Engineer: The target is a bacterial carrier domain-containing protein: MVRMEQIKEQLVFFLQNEIFDSSIRIDPDTDLFETGFDSFSLVKLLVFIEKKYNLRIPEEKLTEDTLRDVNRISELIYAFQKD

The starting design is an antibody Fv: VH: QVQLQESGPGLVKPSETLSLTCTVSGGSSSSRYIYNGWIRQPPGKGLEWIGSILGSVPIRYNPSLKSRVTISVDTSKNQFSLKMNSMTAADTAVYYCARNELTAEELLRANRDGYFAYWGQGTLVTVSS VL: QSALTQPPSVSGAPGQRVAISCTGSSANIGAGNYVHWYQQLPRTAPKLLIYGNSNRPSGVPDRFSGSQSGTSASLVITGLQPEDEADYFCQSYDNSLSASVFGTGTKVTVL

A model of the two together, with the target as the first chain:
């Protein structure tokens, strides 16, 4: 079971190193879609989540609102994990 | 066994907004992501991709159309929709909805956009004054 | 100016082999982006025929095959049948246009 703060750290690290240019700072509150997160970025994120947490995000949760920032994404991941 | 059916007006006046709905029936695997899209074909011409959506997140719109296109989903009705503003005679075409059901890895290997395994019959939209 | 160019038409007798080219560029096929093919029978919707350059979906006869080399792709139909008379379109992503693009289309006529 991965703790919430650890999930946030892992997501920030992934986004910062695999998705965004090093000149763009990603914090847990950063609105990803206003910062340049695109469809290719979304697909990479889904693959990362599936492999890292053995988790597939349900279709009804694939929305811009639920995926807006690291806080919301980490809450989603944490909620789908067991103890 | 997935089936798609377009619905909406066949005639639209210039400058008005086109609104089309695609109704999806048949089984899909809950283990796959749903990739939906809209494609159009002017009479006697080739196919033009309009845009695609993954779940309720628009993956891409054709940049030549993106300023006037919105794709949306209503999961409670198994429907996804196309709105296209400021219609002109050049927008007269058969409009198709299309779908695929892909794993995350298949989505990644589709490179930037997916391919479409299931298509609706198409609906002719004529823009005429 | 289409990013993916196909011959307007090809023809063959029943049982013959026909090939349809899809000529792209370094911005699409040459960038390693996959090519997909669709068959469109008269007055019907397109049907997926080949995906990922060379894979056939279930139900597509093995007389249809796809390949890719360099900046181009090819769809080959062997043992041509009367029911193969249709339009055929390739599809790929174009990095320069930031768009999924369909080829110009090829009408196959069975003589």
């Amino acid at each position: 079971m991965v703790r919430m703060e650890q999930i946030k750290e892992q997501l920030v690290f992934f986004l910062q190193n695999e998705i965004f240019d090093s000149s763009i700072r990603i914090d847990p509150d950063t609105d990803l879609f206003e910062t340049g997160f695109d469809s290719f970025s979304l697909v990479k994120l889904l693959v990362f989540i599936e492999k890292k947490y053995n988790l597939r995000i349900p279709e009804e949760k694939l929305t811009e609102d639920t995926l807006r920032d690291v806080n919301r994404i980490s809450e989603l991941i944490y909620a789908f994990q067991k103890d | 066994q997935v089936q798609l059916q377009e619905s909406g007006p066949g005639l639209v006046k210039p400058s008005e907004t086109l609104s089309l709905t695609c109704t999806v029936s048949g089984g899909s695997s809950s283990s796959r992501y749903i990739y939906n899209g809209w494609i159009r074909q002017p009479p006697g011409k080739g196919l033009e991709w309009i845009g695609s959506i993954l779940g309720s997140v628009p993956i891409r719109y054709n940049p030549s159309l993106k300023s006037r296109v919105t794709i949306s989903v209503d999961t409670s009705k198994n429907q996804f929709s196309l709105k296209m503003n400021s219609m002109t005679a050049a927008d007269t075409a058969v409009y198709y909805c299309a779908r695929n059901e892909l794993t995350a890895e298949e989505l990644l290997r589709a490179n930037r956009d997916g391919y479409f395994a299931y298509w609706g019959q198409g609906t002719l939209v004529t823009v005429s004054s | 100016q289409s990013a993916l160019t196909q011959p307007p038409s090809v023809s063959g007798a029943p049982g013959q082999r026909v090939a349809i080219s899809c000529t792209g560029s370094s911005a699409n096929i040459g960038a390693g982006n996959y090519v997909h093919w669709y068959q469109q029978l008269p007055r019907t919707a397109p049907k997926l025929l080949i995906y990922g350059n060379s894979n056939r979906p279930s139900g597509v006869p093995d007389r249809f095959s796809g390949s890719q080399s360099g900046t181009s792709a090819s769809l080959v139909i062997t043992g041509l049948q009367p029911e193969d008379e249709a339009d055929y379109f390739c599809q790929s992503y174009d990095n320069s246009l930031s768009a999924s693009v369909f080829g110009t289309g090829t009408k196959v006529t069975v003589l």

How does it sit?

Analyst: All structures and binding changes here are predictions, not measurements. Numbering is sequential along each chain.

The interface is built from heavy-chain loops, with no steady light-chain contact. In CDR-H1, Y33 lies against target L46, R56 and L62 and hydrogen-bonds to the backbone of target I57. In CDR-H2, S56 and V57 pair backbones with target L62. In CDR-H3, A104, L107 and L108 cover a hydrophobic helix face formed by target F40, V43 and V47, while heavy-chain E105 makes a salt bridge with target K51.

Engineer: What does heavy-chain S56R+R112K do to binding?

Analyst: It impairs predicted binding. The serine touched target T63 besides pairing with L62, and the arginine rested on target F40. The variant cannot be placed reliably, so contacts cannot tell us which mutation is responsible.

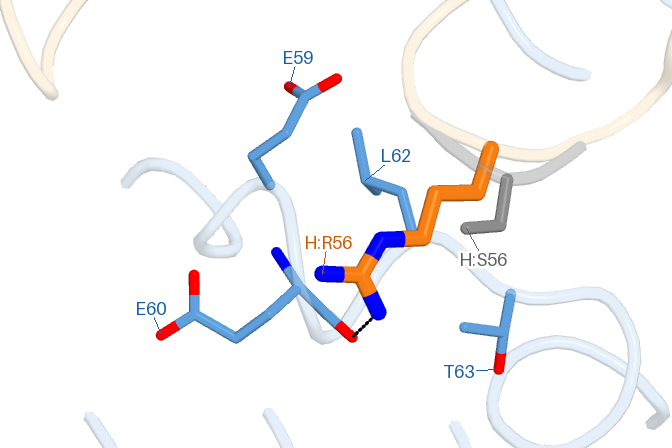
Heavy-chain S56R, with the old side chain gray, the new one orange, and target E59, E60, L62 and T63 blue. In every panel, a dashed line is a polar contact in that particular model; the description keeps to bonds found in a majority of the models.

Engineer: Predict the consequence of heavy-chain N111Q for target engagement.

Analyst: Probably weaker engagement. The asparagine only grazed target F40, and the glutamine variant has no dependable pose to explain the loss. The starting design remains the current lead.

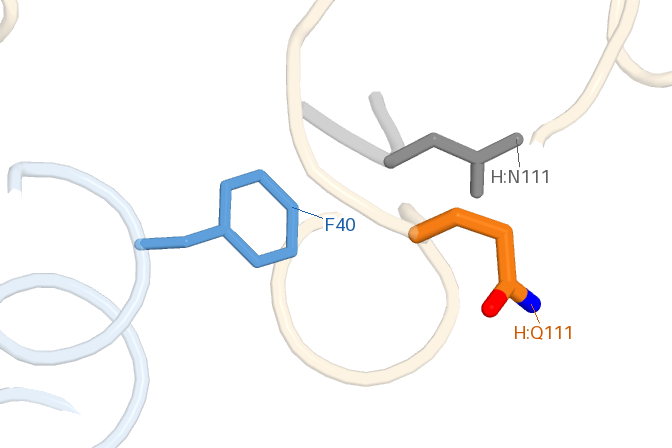
Heavy-chain N111Q beside target F40.

Engineer: Is heavy-chain S56H+V57I a downgrade from the current lead?

Analyst: No, a large predicted upgrade, and it becomes the current lead. Histidine preserves the backbone pairing with target L62 and the contact with T63. Isoleucine lacks valine's backbone hydrogen bond, but retains its packing against target F33, L42, L62 and T63 and also reaches E64. The extra carbon may fill this largely hydrophobic site better, though neither mutation can be credited alone.

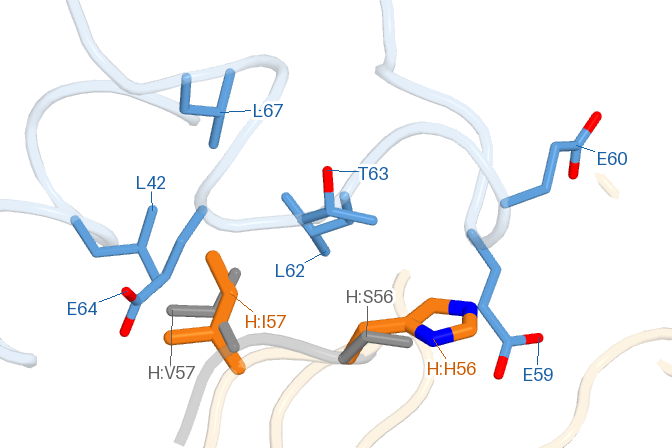
Heavy-chain S56H+V57I among target L42, L62, T63 and E64.

Engineer: How does heavy-chain S31I+R60E bind compared with the current lead?

Analyst: About as tightly, by prediction, so neither mutation is kept. Position 31 retains its backbone hydrogen bond to target R56 and adds packing there. Position 60 trades a hydrogen bond to target S39 for a glancing contact. The effects could be small or could cancel.

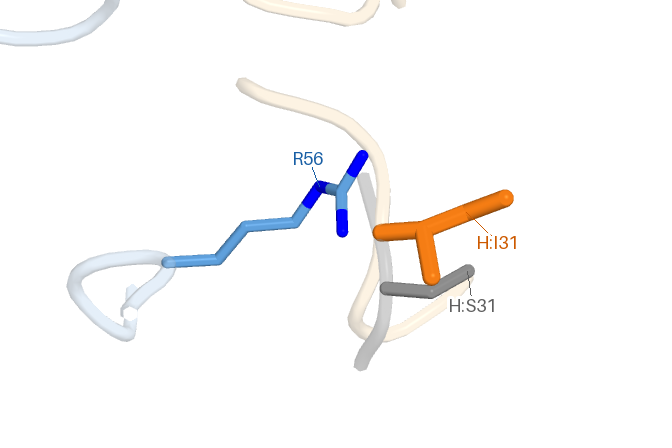
Heavy-chain S31I beside target R56.

Engineer: What happens to binding if we go with heavy-chain N36K?

Analyst: It is predicted to improve, and the mutation joins the current lead. Asparagine had no consistent target contact, whereas lysine forms a salt bridge with target E59. Its length and positive charge probably let it engage a carboxylate that the shorter, neutral amide could not.

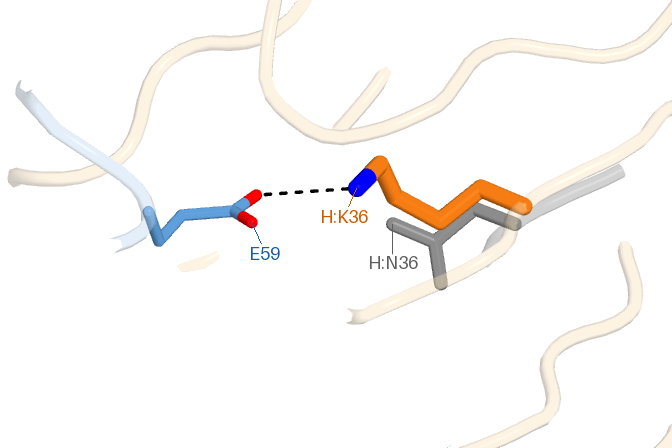
Heavy-chain N36K beside target E59.

Engineer: Tell me plainly whether heavy-chain S31K+H56V helps or harms.

Analyst: It harms predicted binding badly. Position 31 loses its backbone hydrogen bond to target R56. Valine still touches target T63, but the backbone pairing with L62 is gone. Heavy-chain Y33 also loses its hydrogen bond and packing with target I57. Lysine near an arginine may be unfavorable, or branched valine may disturb the loop, but the two are not separated here.

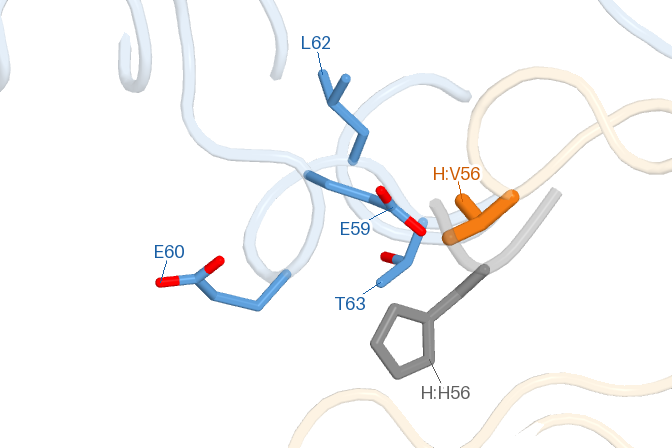
Heavy-chain H56V with target E59, E60, L62 and T63.

Engineer: Explain what heavy-chain G55F does to binding.

Analyst: It greatly impairs modelled binding. Glycine only brushed target E59 and L62, while phenylalanine presses against both and against L46. However, heavy-chain Y33 loses its hold on target L46 and I57, including the hydrogen bond. Heavy-chain R32 gains a salt bridge with target E50 but also approaches the like-charged target R56. The new ring seems to win its contacts at the tyrosine's expense.

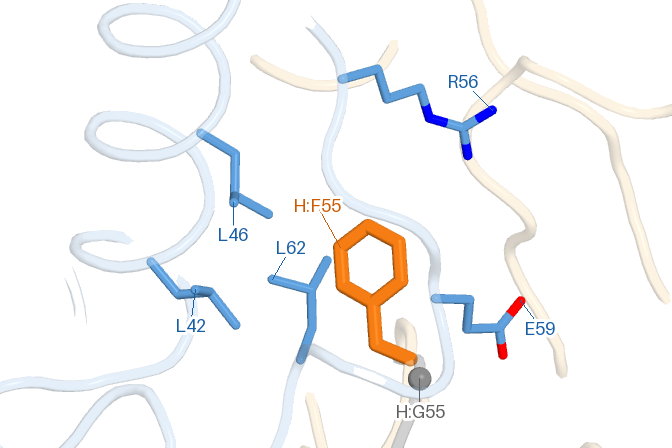
Heavy-chain G55F with target L42, L46, R56, E59 and L62.

Engineer: What would heavy-chain Y33G mean for target engagement?

Analyst: Much weaker engagement is expected. Tyrosine lay against target L46, R56, I57 and L62 and bonded to the I57 backbone, and glycine replaces none of that. Heavy-chain S31 loses its hydrogen bond to target R56, and CDR-H3 loses contacts with target V43 and V47. This suggests that the tyrosine anchors the wider interface.

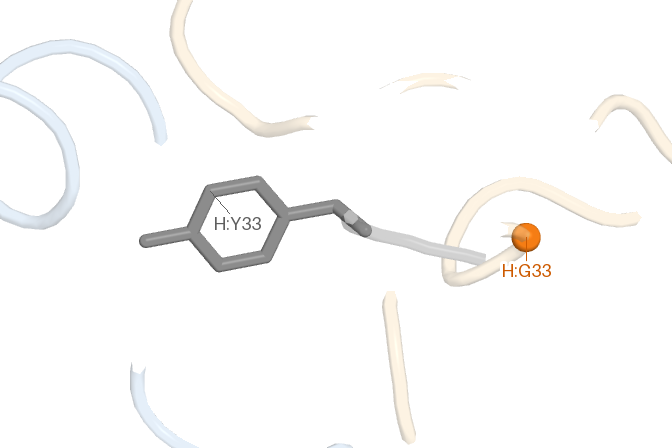
Heavy-chain Y33G, with the previous binder superimposed on the new pose.

Engineer: Should heavy-chain G55I+A104L be considered a downgrade?

Analyst: Yes, a large predicted downgrade. Isoleucine packs against target L42, E59 and L62, where glycine made little contact. Position 104 keeps target V47 but exchanges L46 for E50. Heavy-chain H56 now bonds to the backbone of target E59 instead of L62, and heavy-chain Y33 again parts from target I57. That resembles the earlier crowding at position 55, although the leucine may contribute.

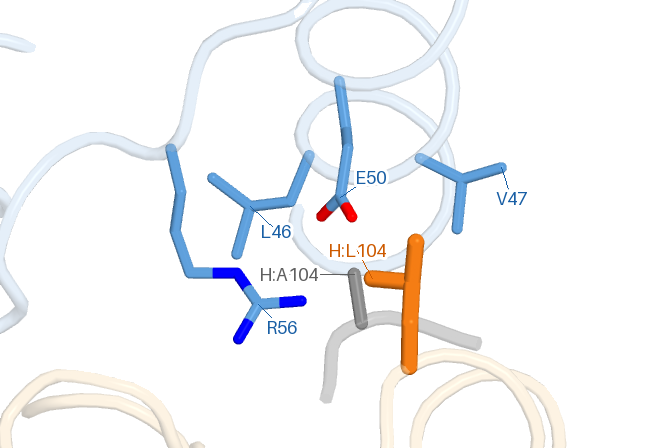
Heavy-chain A104L with target L46, V47, E50 and R56.

Engineer: Describe how heavy-chain P58K+L107D binds compared with the current lead.

Analyst: Far more weakly, by prediction. Proline lightly touched target E64, and leucine covered target V43. No trustworthy pose emerges for the variant. A carboxylate facing a hydrophobic helix would plausibly be costly, as could losing proline's rigidity, but both explanations are conjecture.

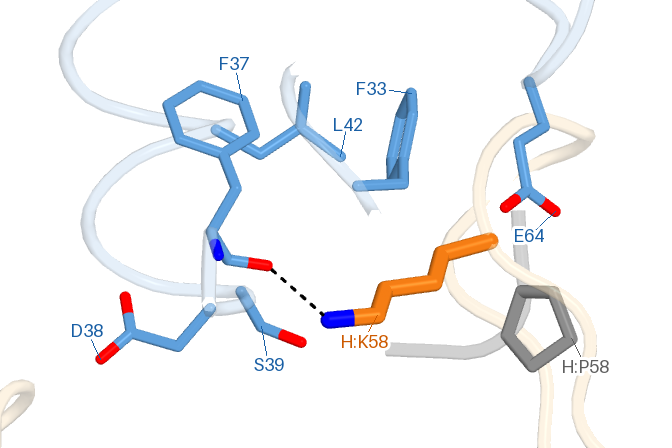
Heavy-chain P58K with target F33, S39, L42 and E64.

Engineer: What happens if we go with heavy-chain R60S?

Analyst: Predicted binding improves, and this variant becomes the current lead. Arginine hydrogen-bonded to target S39, whereas serine has no lasting target contact. Heavy-chain R112 now makes a backbone hydrogen bond to that same S39, and heavy-chain E105 gains packing against target V47. A small, neutral residue may let CDR-H3 settle better, so the benefit looks indirect.

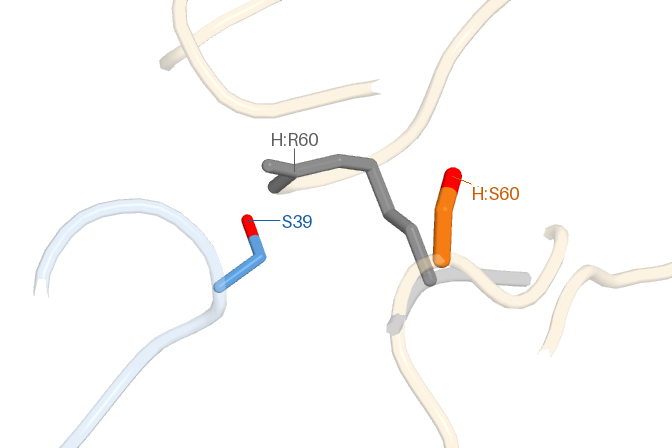
Heavy-chain R60S beside target S39.

Engineer: Does heavy-chain I57T help or harm?

Analyst: It harms computed binding severely. Threonine keeps target T63 and E64 and pairs backbones with L62, but gives up isoleucine's packing against target F33, L42 and L62. Heavy-chain L54 also loses target L62. New backbone hydrogen bonds from heavy-chain I34 and G55 to target E59 apparently cannot replace that hydrophobic contact.

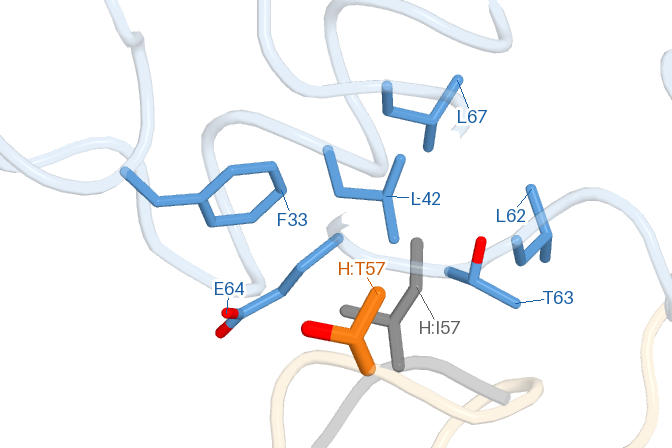
Heavy-chain I57T among target F33, L42, L62, T63 and E64.

Engineer: What does heavy-chain G55L+R112F do to binding?

Analyst: It is predicted to impair binding sharply. Leucine rests on target E59, which glycine only skimmed, but heavy-chain Y33 loses target I57 and heavy-chain L54 loses target L62. Phenylalanine retains neither arginine's backbone hydrogen bond to target S39 nor its packing against F40. Either mutation could be damaging.

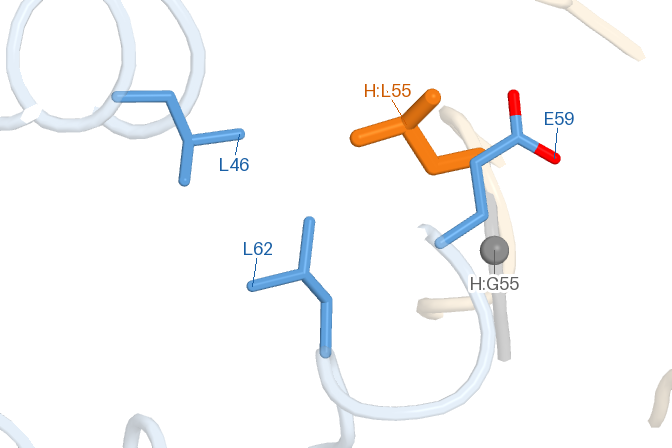
Heavy-chain G55L with target L46, E59 and L62.

Engineer: Predict how heavy-chain L54T affects engagement.

Analyst: Probably much weaker engagement. Leucine sat against target L62, whereas threonine scarcely reaches it or L42. Heavy-chain Y33 loses its packing against target I57, and CDR-H3 trades contacts at target L46 and V47 for others at F40 and K44. The shorter, more polar side chain seems unable to support the same fit.

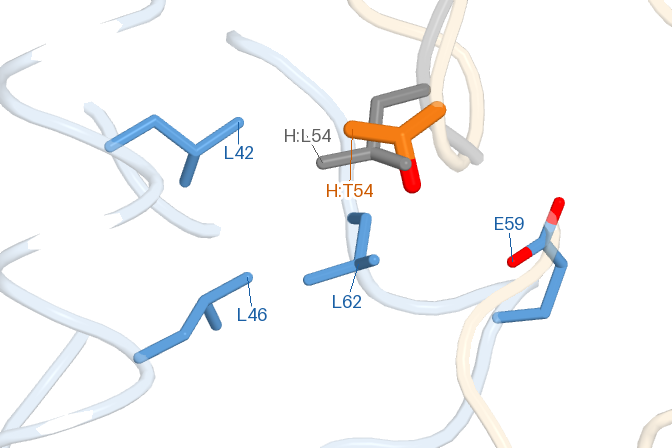
Heavy-chain L54T with target L42, L46, E59 and L62.

Engineer: Would heavy-chain I57Y+I59K count as a downgrade?

Analyst: Yes, a large one in the prediction. Tyrosine keeps target L42 and L62, adds L46 and hydrogen-bonds to E59, but leaves F33, T63 and E64. Lysine loses the contact that isoleucine made with target S39. The binder shifts, shedding contacts from heavy-chain L54, A104 and R112. The ring may be too bulky for the site, though the new charge could also matter.

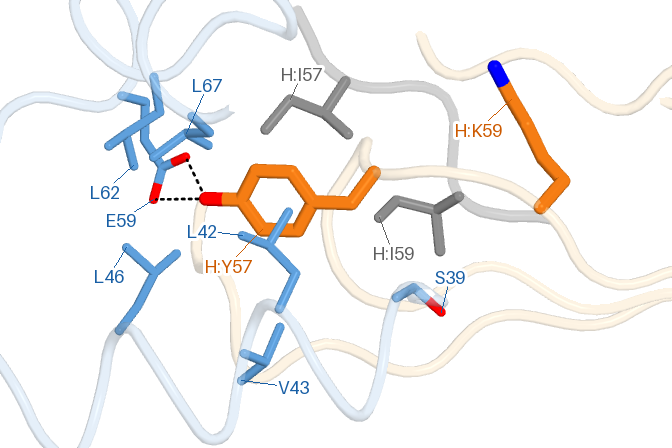
Heavy-chain I57Y+I59K with target S39, L42, L46, E59 and L62.

Engineer: Which design is best overall?

Analyst: The one carrying heavy-chain N36K+S56H+V57I+R60S. It is predicted to bind far better than the start, and its interface is modelled with confidence. Its sequence is: VH: QVQLQESGPGLVKPSETLSLTCTVSGGSSSSRYIYKGWIRQPPGKGLEWIGSILGHIPISYNPSLKSRVTISVDTSKNQFSLKMNSMTAADTAVYYCARNELTAEELLRANRDGYFAYWGQGTLVTVSS VL: QSALTQPPSVSGAPGQRVAISCTGSSANIGAGNYVHWYQQLPRTAPKLLIYGNSNRPSGVPDRFSGSQSGTSASLVITGLQPEDEADYFCQSYDNSLSASVFGTGTKVTVL

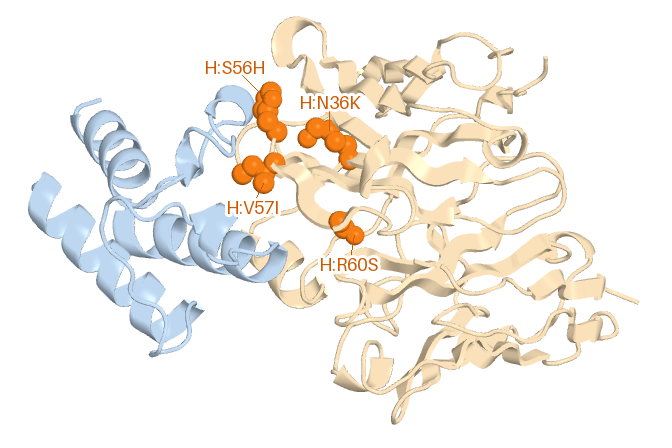
The whole final complex, with the target pale blue, the binder pale orange, and side chains that differ from the start as orange spheres.

Engineer: What does this target want from a binder?

Analyst: The predictions favor closely fitted hydrophobic contacts supported by complementary charges. On the heavy chain, that means tyrosine at 33 to pack and bond to the target I57 backbone, leucine at 54 against target L62, and isoleucine at 57 against target F33, L42 and L62. Heavy-chain position 56 should preserve its backbone pairing with target L62, as histidine does.

The favored design also keeps nonpolar heavy-chain A104, L107 and L108 over the target helix, and heavy-chain R112 against target S39 and F40. It pairs heavy-chain K36 with target E59 and heavy-chain E105 with target K51, and uses a small serine at heavy-chain position 60.

The predictions argue against removing the heavy-chain Y33 ring or putting threonine at heavy-chain 54 or 57. They also favor leaving heavy-chain G55 alone, since every variant with a larger residue there gains local packing but breaks the tyrosine's hydrogen bond to the target backbone.